# A helical minibinder at the acidic face of TraF

A lone phenylalanine, the only aromatic residue in the target sequence, lay in a helical surface of small and aliphatic side chains bordered by carboxylates. The target was the conjugal transfer protein TraF from Aliivibrio, possibly a single domain of it.

Target sequence: PEGPQGPEGPQGPEGPSGPDESAILDDMNDSLNDMASEISQGGLTPSEIDDMQAELDDMQTELDALPDSPEKAGVQEDIDELNNFLEDLES

Starting minibinder, 88 residues: GRVERAMRRIVAAFERAYRSAPDEELRELLDKDIKGSLPMYKVRFMRIEFESTGEPLAESRARFDRLFARFQADIDAVIEEHRRRRAA

All structures and changes in binding described here were computed, and none was measured.

The binder initially docked mainly through helix 2. Its M40 and V43 lay against target A36 and L82, while its V43, M46 and R47 gathered around the target phenylalanine, F85. Each mutant was made from and compared with the current lead, the best design up to that point.

## The central turns of helix 2

When the binder underwent P39L/R44Y, its complex was predicted to form less readily. P39 had rested on target A36 and R44 on target E81. The mutant could not be placed reliably, and the two effects could not be separated.

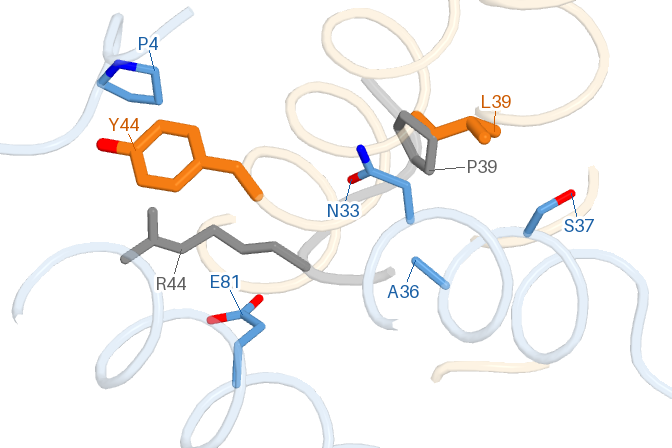
P39L/R44Y near target N33, A36, S37 and E81, with old side chains gray, new ones orange and target residues blue. Only one of the repeated predictions is pictured each time, with dashes for its possible hydrogen bonds; some don't hold up in repeat predictions, and the text doesn't count them.

With M46Q, predicted binding went down. The methionine had covered target S40 and F85, and the mutant had no dependable binding geometry. In this background, a polar amide may have been a poor substitute beside the aromatic ring.

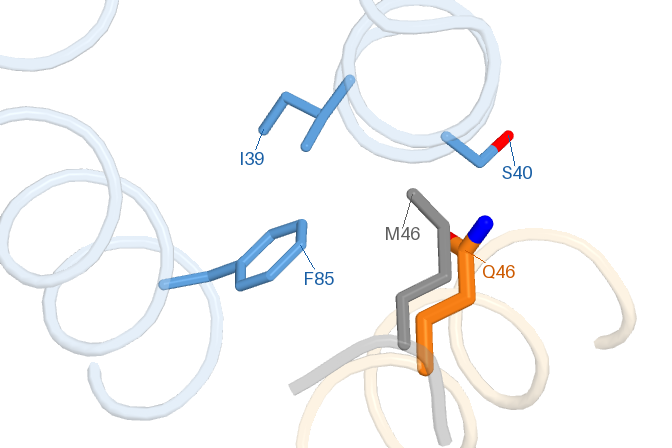
M46Q beside target I39, S40 and F85.

With P39L/K42Y/R47L/E51K included, the binder was expected to underperform the current lead. The mutations relieved a like-charge pairing between binder E51 and target D88, but also removed R47's salt bridge to that aspartate and altered the residues facing target A36 and S40. No trustworthy structure showed which change mattered.

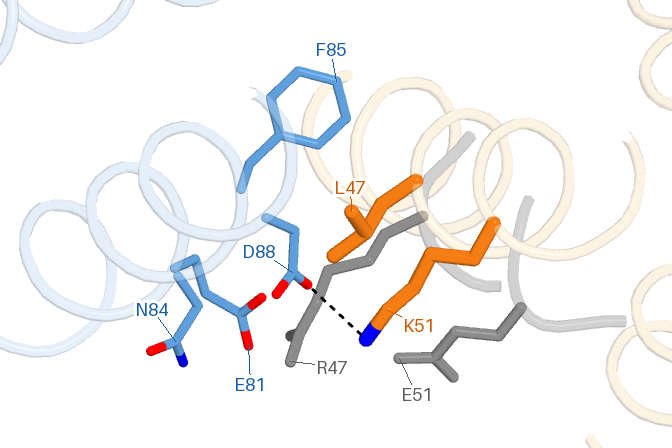
R47L/E51K near target E81, N84, F85 and D88.

After R44K/M46I, the modelled complex formed about as readily as before. Lysine stayed against target E81 and added a salt bridge to D78, while isoleucine still covered target S40 and F85. Conserving charge and hydrophobicity seemed tolerable, but the starting design remained the lead.

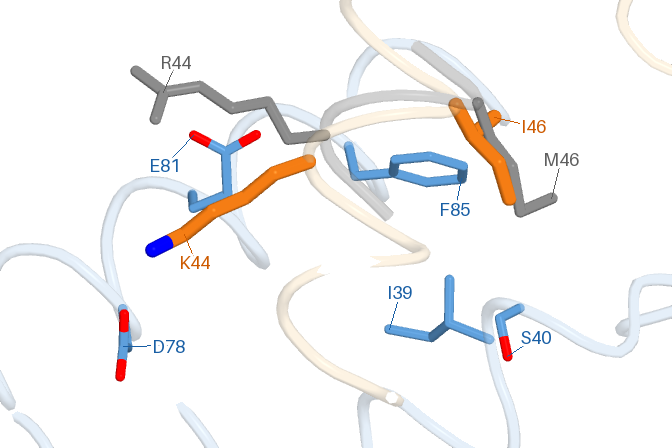
R44K/M46I with target S40, D78, E81 and F85.

## The ends of the contact strip and helix 3

On introducing S37P/M46Q/F50R/R70K, computed binding rose sharply, and this mutant became the lead. F50 had lacked a stable partner, whereas R50 lay against target D88 and L89 and hydrogen-bonded to the D88 backbone. Q46 retained methionine's contacts and added a hydrogen bond to the backbone of target S40. P37 only grazed target N33, and position 70 stayed unengaged.

Elsewhere, binder R44 gained a salt bridge to target D78, M40 left target E81, and R61 lost its bond to the target S40 backbone. Since M46Q alone had been unfavorable, its value apparently depended on the accompanying mutations.

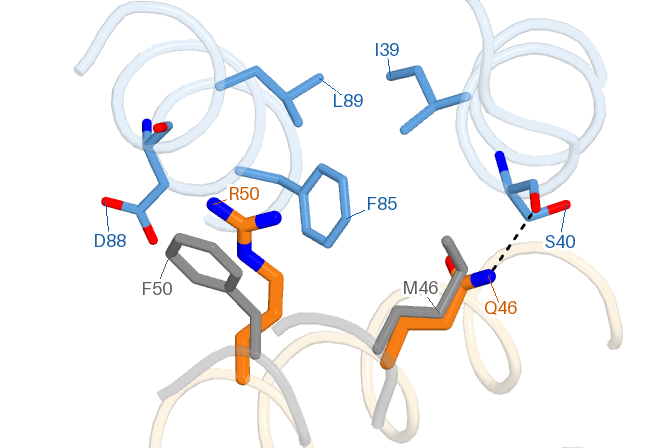
M46Q/F50R with target S40, F85, D88 and L89.

As long as it carried K32R/Q46M, the binder was predicted to fall far short of the current lead. R32 did not reproduce lysine's salt bridge to target D26, and M46 kept target F85 but released S40. Hydrogen bonds from binder G36 to target N33 and from R50 to target D88 also vanished, suggesting a loosening along the helix.

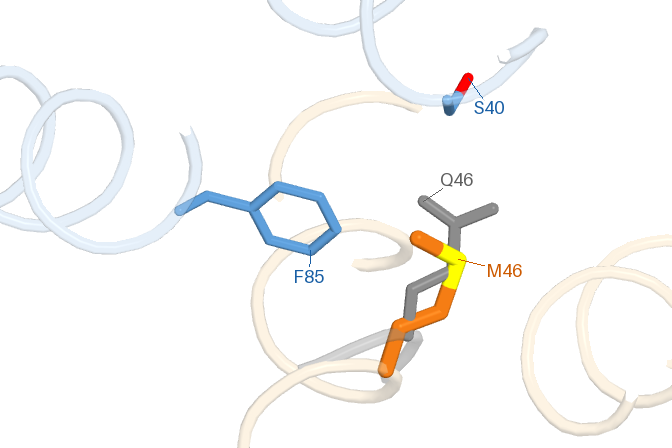
Q46M beside target S40 and F85.

When the binder received E51Q/K70R, its complex was predicted to form more readily, and both mutations were kept. Neutral Q51 removed a negative charge near target D88. The restored R70 in helix 3 formed a salt bridge with target E77, as did binder R44. Either mutation could have improved the electrostatic match.

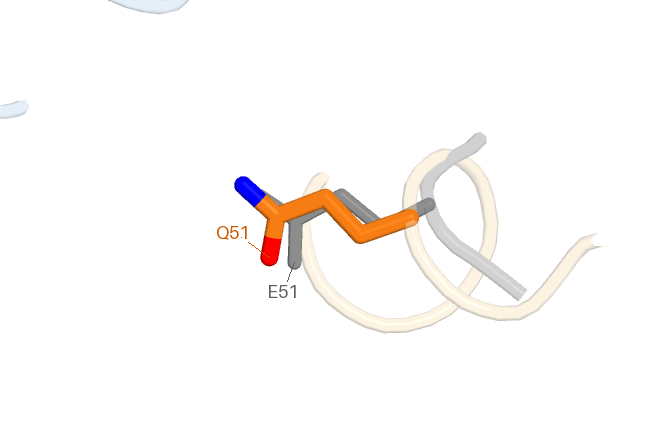
E51Q, with no target residue close enough to be drawn.

With R61D, modelled binding went up, giving a new lead. Neither the old arginine nor the new aspartate at this helix 3 position touched the target consistently, so the contacts did not explain the gain.

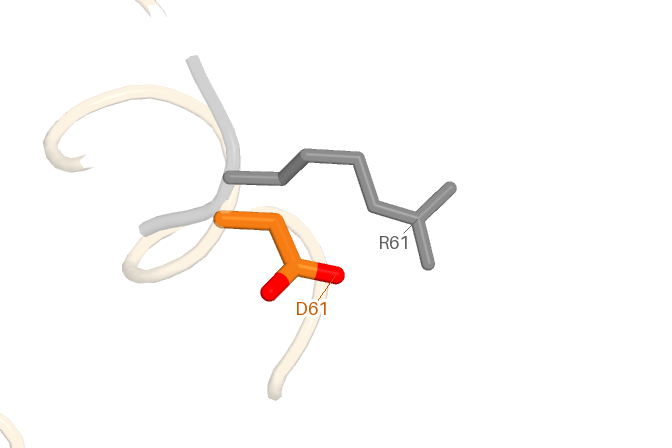
R61D, with no target residue within drawing range.

## The side chains facing the carboxylates

With R44L/Q51I included, the binder was expected to trail the current lead badly. R44 had by now been pairing with target E77, D78 and E81, whereas Q51 had no lasting contact. The mutant lacked a reliable docking, plausibly because leucine offered that acidic cluster no countercharge.

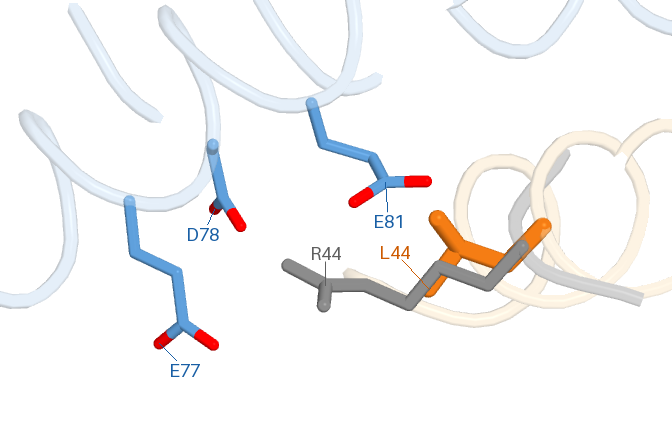
R44L overlaid on the lead's pose, near target E77, D78 and E81.

After R44I/R50E, the computed complex formed far less readily, and its arrangement was uncertain. Isoleucine forfeited the same salt bridges, while glutamate put a negative charge where R50 had met target F85 and the D88 backbone. Either change could have been costly on so acidic a surface.

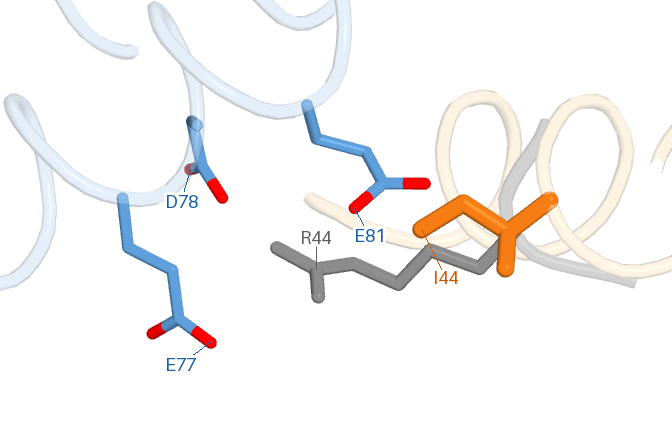
R44I overlaid on the lead's pose, near target E77, D78 and E81.

With M40Y/R47S, predicted binding dropped steeply, and no convincing placement emerged. M40 had fitted among target A36, D78, E81 and L82, where a rigid ring may have been too bulky. Serine lacked the reach and charge with which R47 had bridged target E81 and D88.

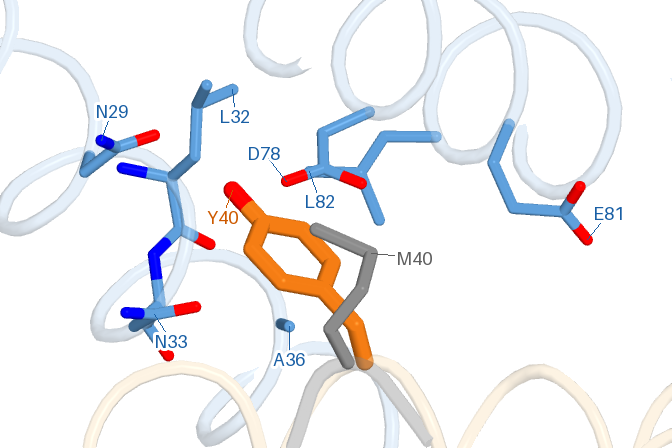
M40Y overlaid on the lead's pose, among target A36, D78, E81 and L82.

Carrying K32R alone, the binder was predicted to underperform the current lead by a wide margin. Lysine had paired with target D26, and the mutant could not be positioned with confidence. Because the charge was unchanged, the size or geometry of the charged group probably mattered.

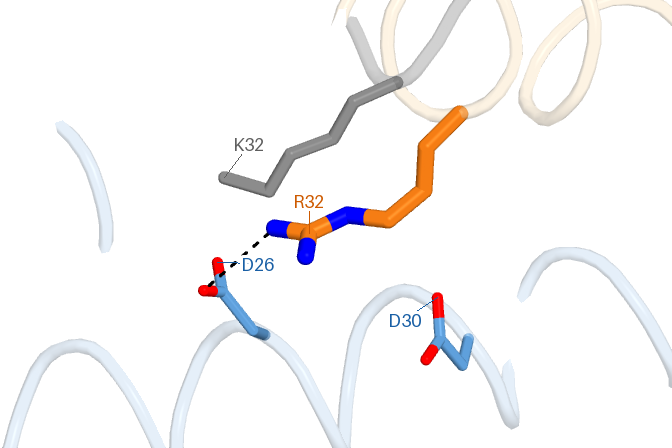
K32R near target D26 and D30.

## The surroundings of target F85 and S40

When the binder underwent R47M, its complex was expected to form much less readily. Arginine had lain across target N84 and F85 while pairing with E81 and D88. Losing those salt bridges was a plausible cause, although the mutant gave no dependable structure.

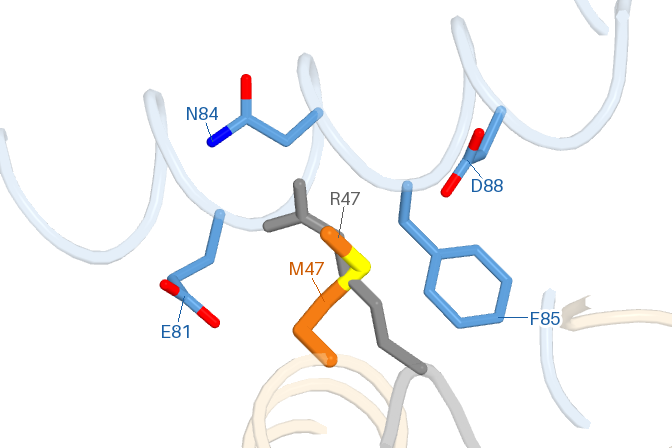
R47M near target E81, N84, F85 and D88.

With K42H/M47 substituted for the lead's residues, that is, K42H/R47M, computed binding went up, and the pair was carried forward. H42 rested on target S40 as lysine had, and M47 lay against target N84, F85 and D88. Binder R50 gained a salt bridge to D88, perhaps compensating for R47, while R44 lost its bridge to target E77. K42H had thus reversed the effect of R47M alone, though its own contact did not reveal how.

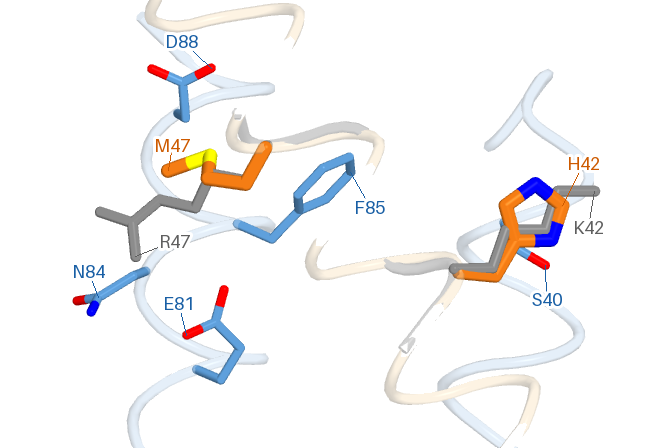
K42H/R47M with target S40, E81, N84, F85 and D88.

With I10L/P37K/H42R/M47R included, the binder was predicted to lag behind the current lead. K37 hydrogen-bonded to target N29 and N33 and paired with D78. R47 recovered its bridges to target E81 and D88, and R44 its bridge to E77. R42 stayed on target S40, and position 10 in helix 1 remained out of contact. Despite these added polar contacts, R50 lost its salt bridge to target D88, possibly through competition with R47.

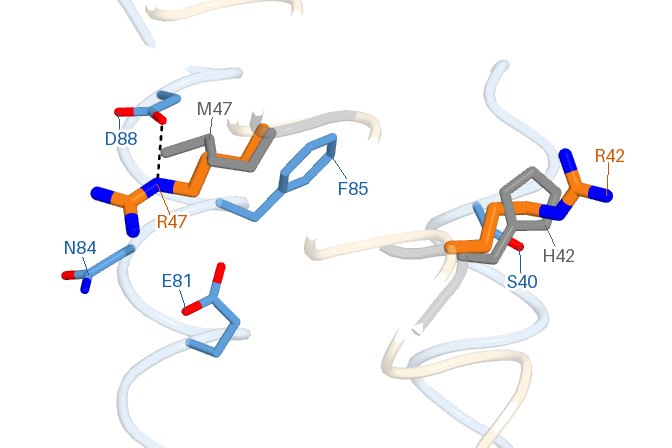
H42R/M47R with target S40, E81, N84, F85 and D88.

After H42A/Q46M, the modelled complex formed far less readily and had no well-defined arrangement. Both original residues had touched target S40. Alanine offered less surface, and methionine could not donate glutamine's hydrogen bond, so the hold on that serine had probably weakened.

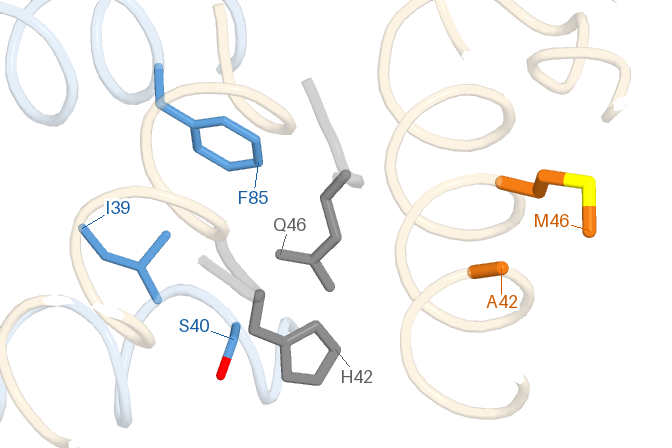
H42A/Q46M overlaid on the lead's pose, near target I39, S40 and F85.

With V43I/R50L, predicted binding fell sharply. I43 kept valine's contacts with target A36, I39, L82 and F85 and also reached S40, while binder Q46 lost S40 and M47 lost target N84. L50 still touched target F85 but made neither of arginine's bonds to D88. Crowding by isoleucine, loss of the polar anchor, or both could have been responsible.

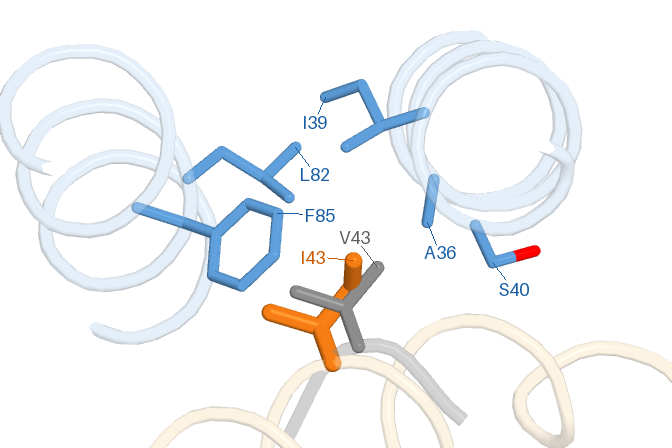
V43I among target A36, I39, S40, L82 and F85.

As long as it carried P37K/M47R, the binder was expected to underperform the current lead. K37 again engaged target N29, N33 and D78, R47 bridged target E81 and D88, and R44 regained E77, while R50 again lost its D88 salt bridge. This pair was therefore unfavorable even without I10L and H42R.

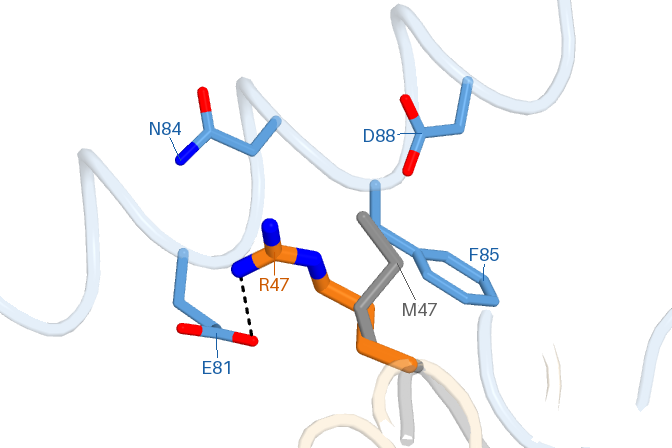
M47R near target E81, N84, F85 and D88.

## The interface as a whole

The best design was the lead established by K42H/R47M. It carried S37P/K42H/M46Q/R47M/F50R/E51Q/R61D and was predicted to bind far better than the starting design, through a confidently modelled interface.

Final sequence: GRVERAMRRIVAAFERAYRSAPDEELRELLDKDIKGPLPMYHVRFQMIERQSTGEPLAESDARFDRLFARFQADIDAVIEEHRRRRAA

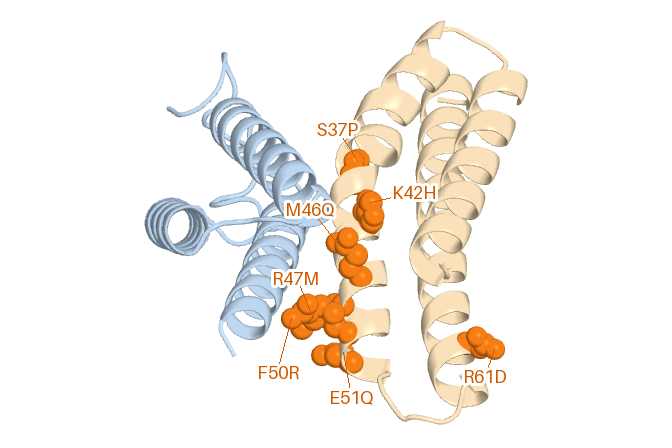
The final complex, with the target pale blue, the binder pale orange and side chains differing from the start as orange spheres.

The predictions favored a helix with a compact hydrophobic center: binder P39, M40 and V43 over the target patch of A36, I39, L82 and F85. Around it they favored well-placed cations, with K32 at target D26, R44 at D78, R50 at D88 and R70 at E77. Hydrogen bonds from the binder G36 backbone to target N33, and from Q46 to the target S40 backbone, completed the interface. Context mattered, since Q46 was favored only in designs that also held P37 and R50, and M47 only alongside H42.

The predictions argued against arginine at binder position 32. Less directly, because the mutations came in groups, they disfavored hydrophobic residues at 44, acids near target D88, loss of arginine at 50, and larger side chains at 39, 40 or 43. Extra salt bridges did not raise predicted binding when they came at the expense of the one between binder R50 and target D88.